A phenylalanine sits on a helix of the target, a bacterial DUF86 domain-containing protein, amid greasy neighbours and a border of charged side chains. This patch is the site for a 125-residue nanobody. Every structure and outcome here is computed, with predicted interfaces standing in for measurements.

Target: MQRKTAKYLEDIREAAAAIREFVSGRSLADYRCDAMMRSAVERKFEIIGEAVRRIAAHDPETAARIGDQGRIISFRNVLIHGYDLIDDDEVWRVIHDHLPQLESDIGELLSGK

Starting nanobody: DVQLVESGGGLVQPGGSLRLSCAASGRITSDTSFGWFRQAPGKAREFVVAISYNGRTVDAVSLEGRFTISRDNAKNTVYLQINSLRPEDTAVYYCASSEVFLVAQLNSADNVDYWGQGTLVTVSS

Here is the predicted structure of the unmutated complex.
């Protein structure tokens, strides 16, 4: 694994852990009502998407082992360029339905599997 | 491994209405969003409208709400209701599907995973 790739994988893992901390013990209703929490979550997903995009650009074999890479990168594009199209309930679903698989993929890559 | 078959295209008069259908089959999950694109003669394929599994929609602002998408998840069928048809709506209409996190990601043809064959809508003058 390239040294840059390992750095980006660590950045993804740290950003994902931060998202989990931000929403710990919170409900969807809390998420809808807390703009600071939403902004923090969105920023961490932007970091994740940018890190995946960089891995895909210079280490495509590693990127292929990230099962959702294309969806993650295009999700970042909406977060940055389509702020008026962001649906809070859809982001909440990503946290709970898709973030665990990303964390698992990153963990396997960092372990050398 | 999603198949899409459009139907309902045809010749209509200006001011009329038309309902297009798209029968979807294959691997359809709660992440599968559907959309409609169109391609007029000599133009690029353009986004019309999209719908998520849960019914959330995004439409092209330039189309002024004349295009309404719906889906019947029990039948795996997607519909496009086109109202107040104009000659400039003449195009081949394509059903599209993709696994996306936000339905808004389907506003780009680059994010489409599967296309239908298209159905022609002609608005006579």

Numbering runs sequentially along each chain, without an antibody scheme. Mutated residues belong to the binder, and the residues they touch belong to the target. Each candidate is compared with the parent sequence, the best design so far.

## Candidate 1

Problem: In CDR2, Ser52 grazes Glu90, and Arg56 forms a salt bridge with Asp87. If you try S52T and R56F, what predicted outcome do you anticipate?

Solution: A large decline, with no reliable pose. Phenylalanine cannot keep the salt bridge, but the threonine may be equally responsible.

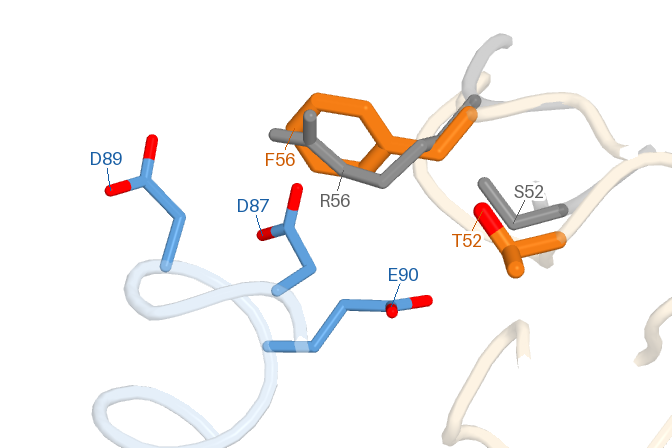
R56F and S52T laid onto the parent's pose near Asp87, Asp89 and Glu90, with old side chains gray, new ones orange and target residues blue. These views use one predicted model apiece and draw its polar contacts as dashes; some don't hold up in repeat predictions, and the text doesn't count them.

## Candidate 2

Problem: Arg56 pairs with Asp87. In CDR3, Glu99 brushes Arg71, and Leu102 lies against Phe75, Val78 and Glu90. Do R56P, E99K and L102F improve or worsen predicted binding?

Solution: They worsen it greatly, and the model cannot place the binder confidently. A constrained backbone, a positive charge near Arg71 and an oversized ring are all plausible causes.

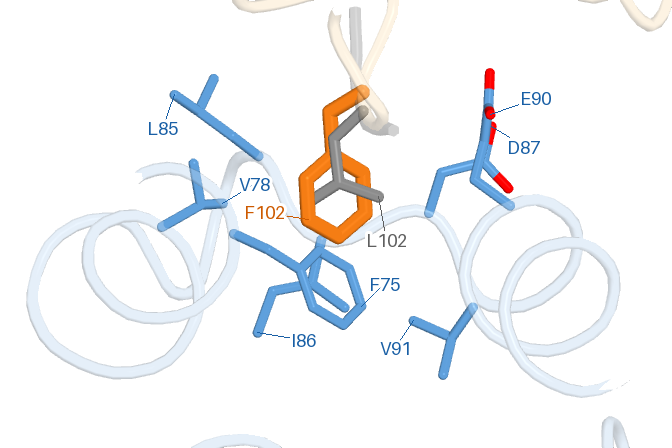
L102F among target residues including Phe75, Val78 and Glu90.

## Candidate 3

Problem: Arg56 meets Asp87, Val100 skims Arg71, and Phe101 nestles among Asp68, Arg71, Ile72, Phe75, Val94 and His98. Determine whether predicted binding rises after R56K, V100P and F101H.

Solution: No, it falls sharply, leaving no trustworthy pose. Histidine may be too small and polar for this partly greasy pocket, or proline may distort CDR3.

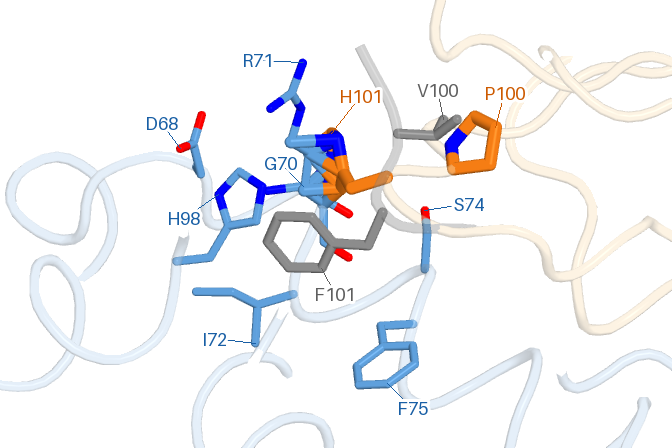
F101H and V100P near the target's Arg71, Ile72, Phe75 and His98.

## Candidate 4

Problem: Asp31 in CDR1 forms salt bridges with Arg71 and Arg93 and a hydrogen bond with His98. Arg56 pairs with Asp87, and Leu102 touches Phe75, Val78 and Glu90. What do you expect from D31Y, R56L and L102I?

Solution: A predicted improvement, so this becomes the parent sequence. Tyr31 rests on Arg93, Leu56 rests on Asp87, and Ile102 keeps leucine's partners. The binder's Tyr53 also reaches Arg93, and its Asn111 hydrogen-bonds to Ser74. Packing seems to make up for the lost salt bridges, though no single mutation can claim the gain.

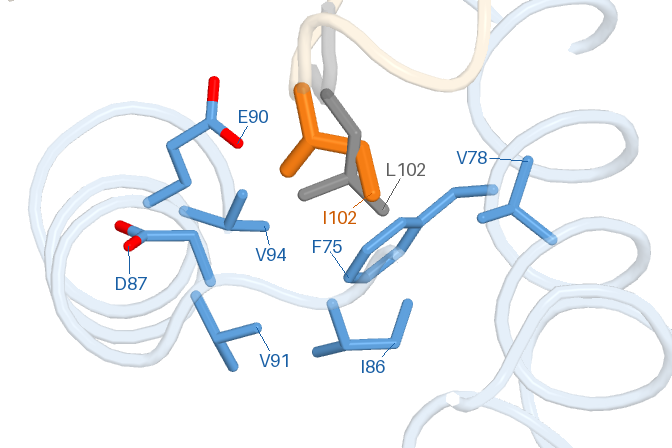
L102I beside the target's Phe75, Val78 and Glu90.

## Candidate 5

Problem: Phe101 occupies the pocket by Phe75, and the backbone of Val103 hydrogen-bonds to Glu90. Can you tell whether F101W and V103L help or hurt?

Solution: They improve predicted binding, and both carry forward. Trp101 keeps the pocket contacts and adds a hydrogen bond to Asp68, while Leu103 retains the backbone bond. The binder's Ser30 and Tyr31 gain hydrogen bonds to Arg93 and Asp97, respectively. Tryptophan plausibly suits a greasy pocket with an acidic rim, since its ring carries an NH donor.

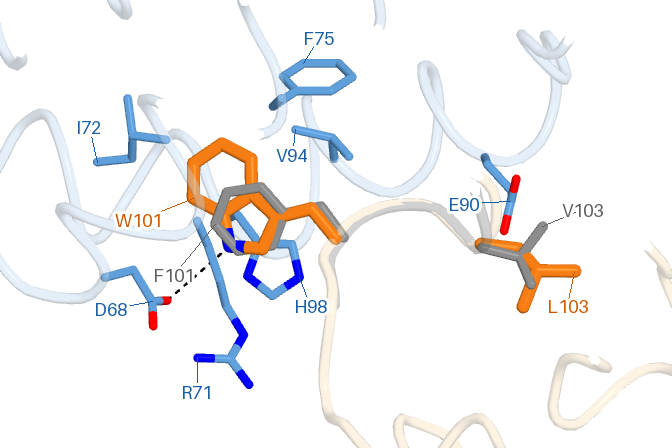
F101W and V103L with the target's Asp68, Phe75, Glu90 and His98.

## Candidate 6

Problem: Leu56 leans on Asp87 and Glu90, and Trp101 fills its pocket while bonding to Asp68. Does predicted binding rise after L56K and W101F?

Solution: No, it falls. Lys56 makes a salt bridge with Asp87, but Phe101 lacks both the Asp68 hydrogen bond and the Val94 contact. The smaller ring is the likelier cause, although it is not tested alone.

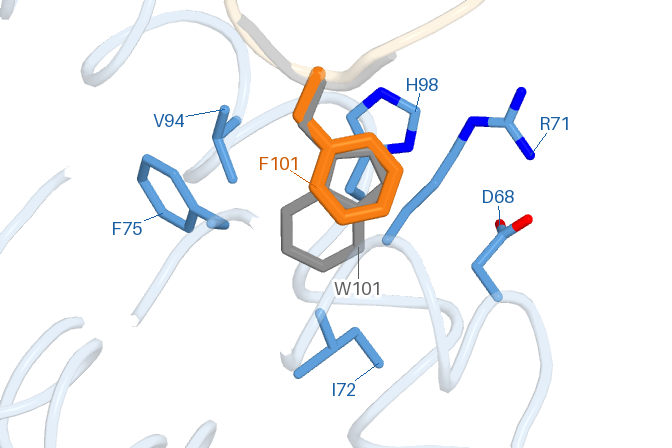
W101F amid the target's Asp68, Ile72, Phe75 and Val94.

## Candidate 7

Problem: Ser30 hydrogen-bonds to Arg93, Leu56 touches Asp87 and Glu90, and Val58 lies against Leu85. What would you anticipate from S30A, L56I and V58K?

Solution: A steep predicted decline. Ala30 has no lasting contact, Ile56 keeps only Glu90, and Lys58 merely brushes the target. The binder's Tyr31 also lets go of Arg93 and Asp97. Loosening CDR1 and CDR2 together probably explains the drop.

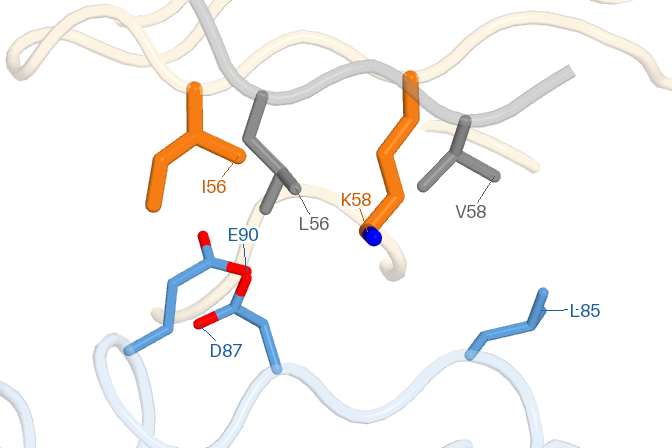
L56I and V58K near the target's Leu85, Asp87 and Glu90.

## Candidate 8

Problem: Leu103 bonds to Glu90 through its backbone, and Asn111 hydrogen-bonds to Ser74. Do L103R and N111L improve or worsen the modelled binding?

Solution: They worsen it. Arg103 adds salt bridges with Asp87 and Glu90, while Leu111 trades Ser74 for Gly70 and the backbone of Arg71. CDR1 loses its hydrogen bonds to Arg93 and Asp97. The new charge pairs apparently fail to repay these losses.

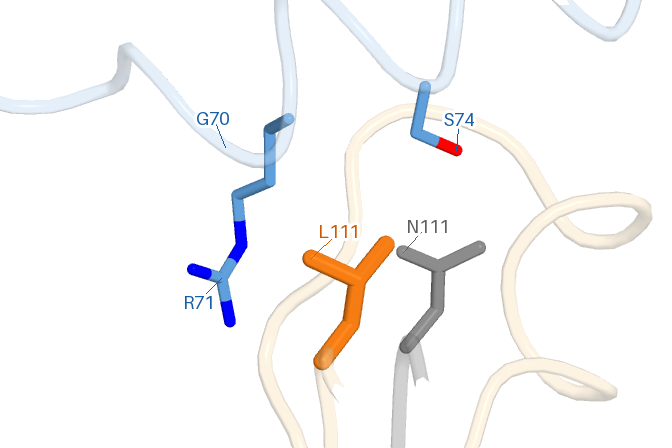
N111L beside the target's Gly70, Arg71 and Ser74.

## Candidate 9

Problem: Ile102 sits against Phe75 and Glu90, and Leu103 holds Glu90 through its backbone. Determine whether I102L and L103H raise predicted binding.

Solution: No, it drops a long way. Leu102 reaches Val78 and His103 adds a hydrogen bond to Glu90, yet the binder's Trp101 loses its bond to Asp68. The loop may sit differently, but the contacts hardly explain so large a fall.

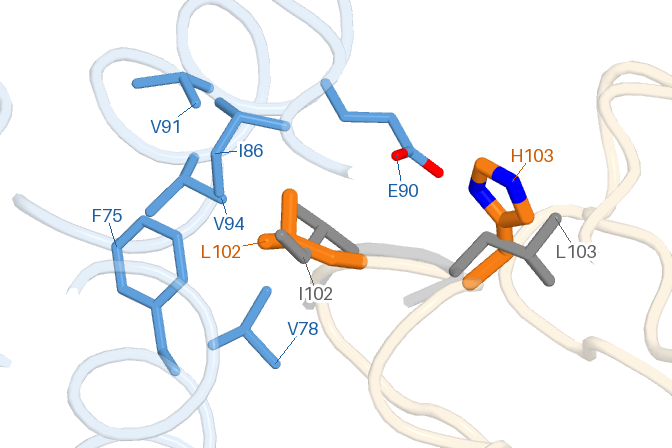
I102L and L103H around the target's Phe75, Val78 and Glu90.

## Candidate 10

Problem: Val100 only grazes Arg71, whereas Asp113, late in CDR3, forms a salt bridge with it. If you try V100P and D113W, what do you expect?

Solution: A large predicted decline. The binder shifts, Pro100 skims Glu90, Trp113 lies on Gly70 and Arg71, and the CDR1 hydrogen bonds disappear. The missing charge pair or a loop bent by proline could be responsible.

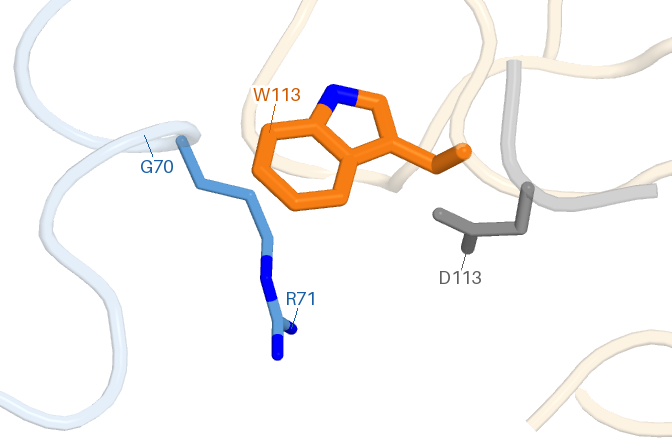
D113W next to the target's Gly70 and Arg71.

## Candidate 11

Problem: Tyr31 rests on Arg93 and Asp97, hydrogen-bonding to the latter, and Asp113 pairs with Arg71. Are Y31N and D113N better or worse for predicted binding?

Solution: Worse. Neither asparagine holds a steady contact, and the binder's Ser30 and Trp101 lose hydrogen bonds to Arg93 and Asp68, respectively. Asparagine probably lacks the reach needed at 31 and the charge needed at 113.

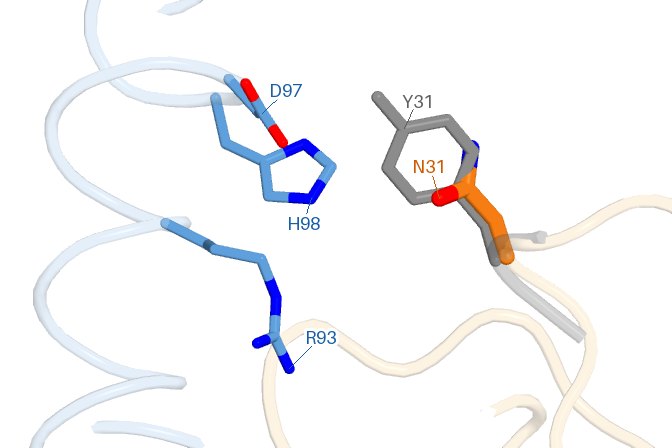
Y31N near the target's Arg93, Asp97 and His98.

## Candidate 12

Problem: Leu56 contacts Asp87 and Glu90, and Leu103 makes its backbone bond to Glu90. Does predicted binding rise with L56D and L103F?

Solution: No, it falls heavily, and no dependable pose emerges. Aspartate would face two acidic residues, making repulsion a reasonable guess, though the phenylalanine could also crowd the site.

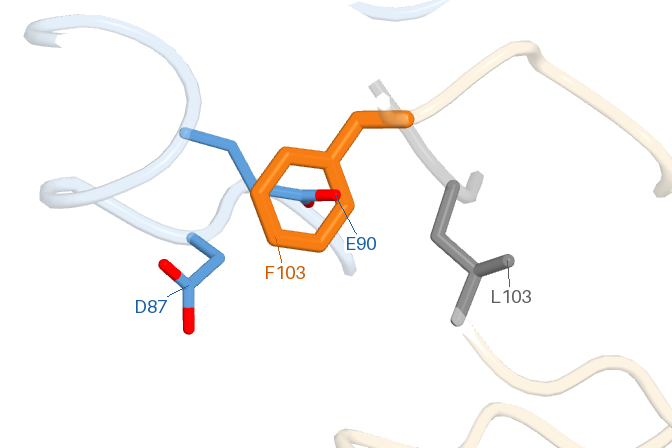
L103F laid onto the parent's pose by the target's Asp87 and Glu90.

## Candidate 13

Problem: Leu56 still lies on Asp87 and Glu90, with the backbone of Leu103 bonded to Glu90. What outcome would you anticipate for L56K and L103V?

Solution: A predicted improvement, giving a new parent sequence. Lys56 lies against Asp87 without a salt bridge, and Val103 adds packing to its bond with Glu90. The binder's Tyr53 settles on Glu90 and Arg93 and its Asn54 hydrogen-bonds to Asp87, while CDR1 loses hydrogen bonds. CDR2 seems to fit the acidic patch better. L56K also appears in candidate 6, which strengthens the suspicion against W101F there.

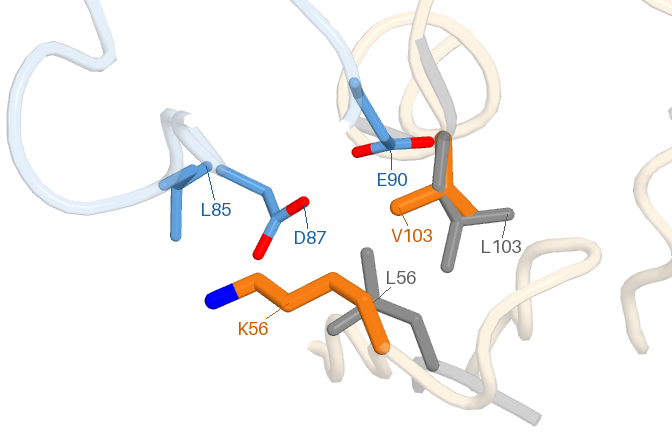
L56K and L103V beside the target's Leu85, Asp87 and Glu90.

## Candidate 14

Problem: Arg71 meets both the backbone of Glu99 and the charge of Asp113, while Ile102 touches Phe75 and Glu90. Can you tell whether E99R, I102L and D113S improve or worsen binding?

Solution: They worsen it greatly in the prediction. Arg99 keeps the backbone bond but brings like charge close to Arg71, and Ser113 loses contact. Leu102 reaches Val78, and the binder's Trp101 again loses its Asp68 bond. Stripping acidic residues from around Arg71 is a likely contributor.

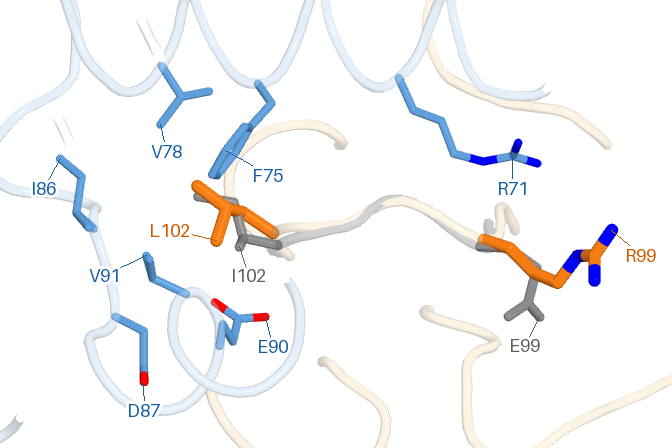
I102L and E99R with the target's Arg71, Phe75, Val78 and Glu90.

## Candidate 15

Problem: Val100 brushes Arg71 and Arg93, Trp101 fills the pocket by Phe75, and Val103 holds Glu90. Determine whether predicted binding rises after V100Q, W101R and V103R.

Solution: No, it plunges, and the binder has no convincing placement. Arginine at 101 would put a positive charge into a greasy pocket beside Arg71, a plausible cause among these changes.

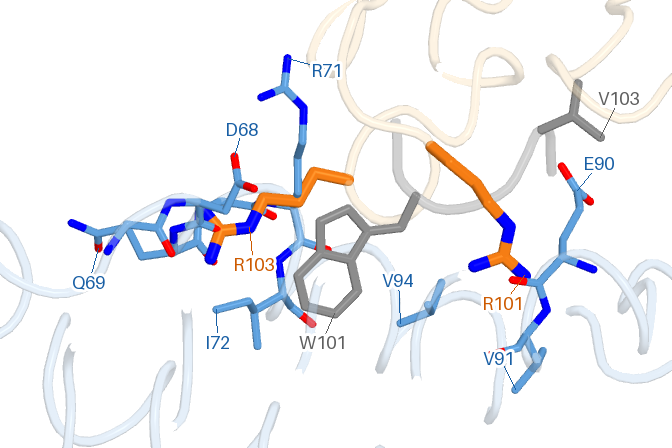
W101R and V103R laid onto the parent's pose near the target's Asp68, Arg71, Ile72 and Glu90.

## Candidate 16

Problem: Tyr31 lies against Arg93, and Ser98 just reaches Arg71. If you try Y31S and S98T, what do you expect?

Solution: A large predicted decline. Ser31 only skims Arg93, and Thr98 makes no steady contact. The binder's Tyr53 and Asn54 lose their holds on Glu90 and Asp87, respectively. Removing the ring may unsettle CDR2, though the threonine could share the blame.

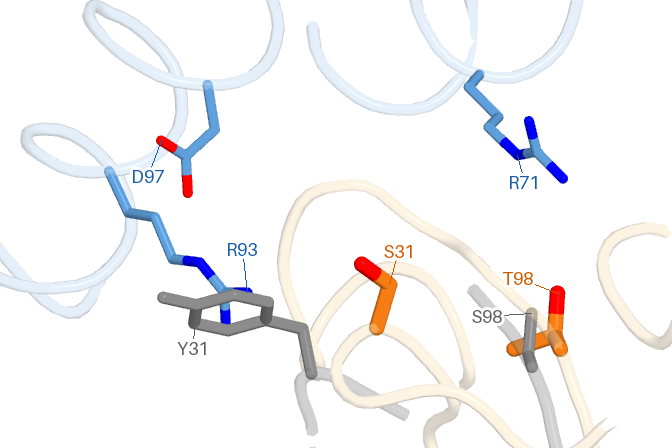
Y31S and S98T near the target's Arg71, Arg93 and Asp97.

## What the target wants

Candidate 13 is the best design overall. It differs from the start by D31Y, R56K, F101W and L102I, has a confidently modelled interface, and is predicted to bind far better.

Final nanobody: DVQLVESGGGLVQPGGSLRLSCAASGRITSYTSFGWFRQAPGKAREFVVAISYNGKTVDAVSLEGRFTISRDNAKNTVYLQINSLRPEDTAVYYCASSEVWIVAQLNSADNVDYWGQGTLVTVSS

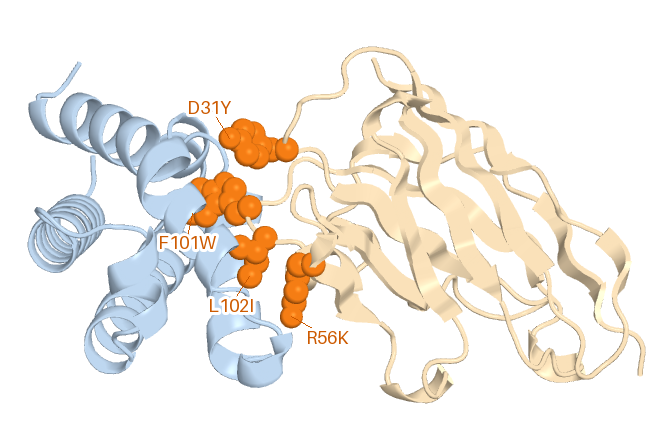
The whole final complex, with the target pale blue, the binder pale orange and the side chains that differ from the start as orange spheres.

Because every candidate combines mutations, these preferences are inferences. The predictions favor a CDR3 built around tryptophan at 101, filling the pocket of the target's Ile72, Phe75, Val94 and His98 while bonding to Asp68. They favor isoleucine at 102 against Phe75 and an aliphatic residue at 103, whose backbone holds Glu90. The binder's Ala104 covers Leu85, its Gln105 and Asn111 hydrogen-bond to Ser74, and its Asp113 pairs with Arg71.

Outside CDR3, they favor tyrosine at 31 against Arg93, valine at 58 against Leu85, and lysine or leucine at 56 beside Asp87, supported by the binder's Tyr53 and Asn54. They disfavor candidates with proline at 56 or 100, acid at 56, positive charge at 99 or 101, a small residue at 31, or no acid at 113. Added salt bridges alone do not guarantee better predicted binding.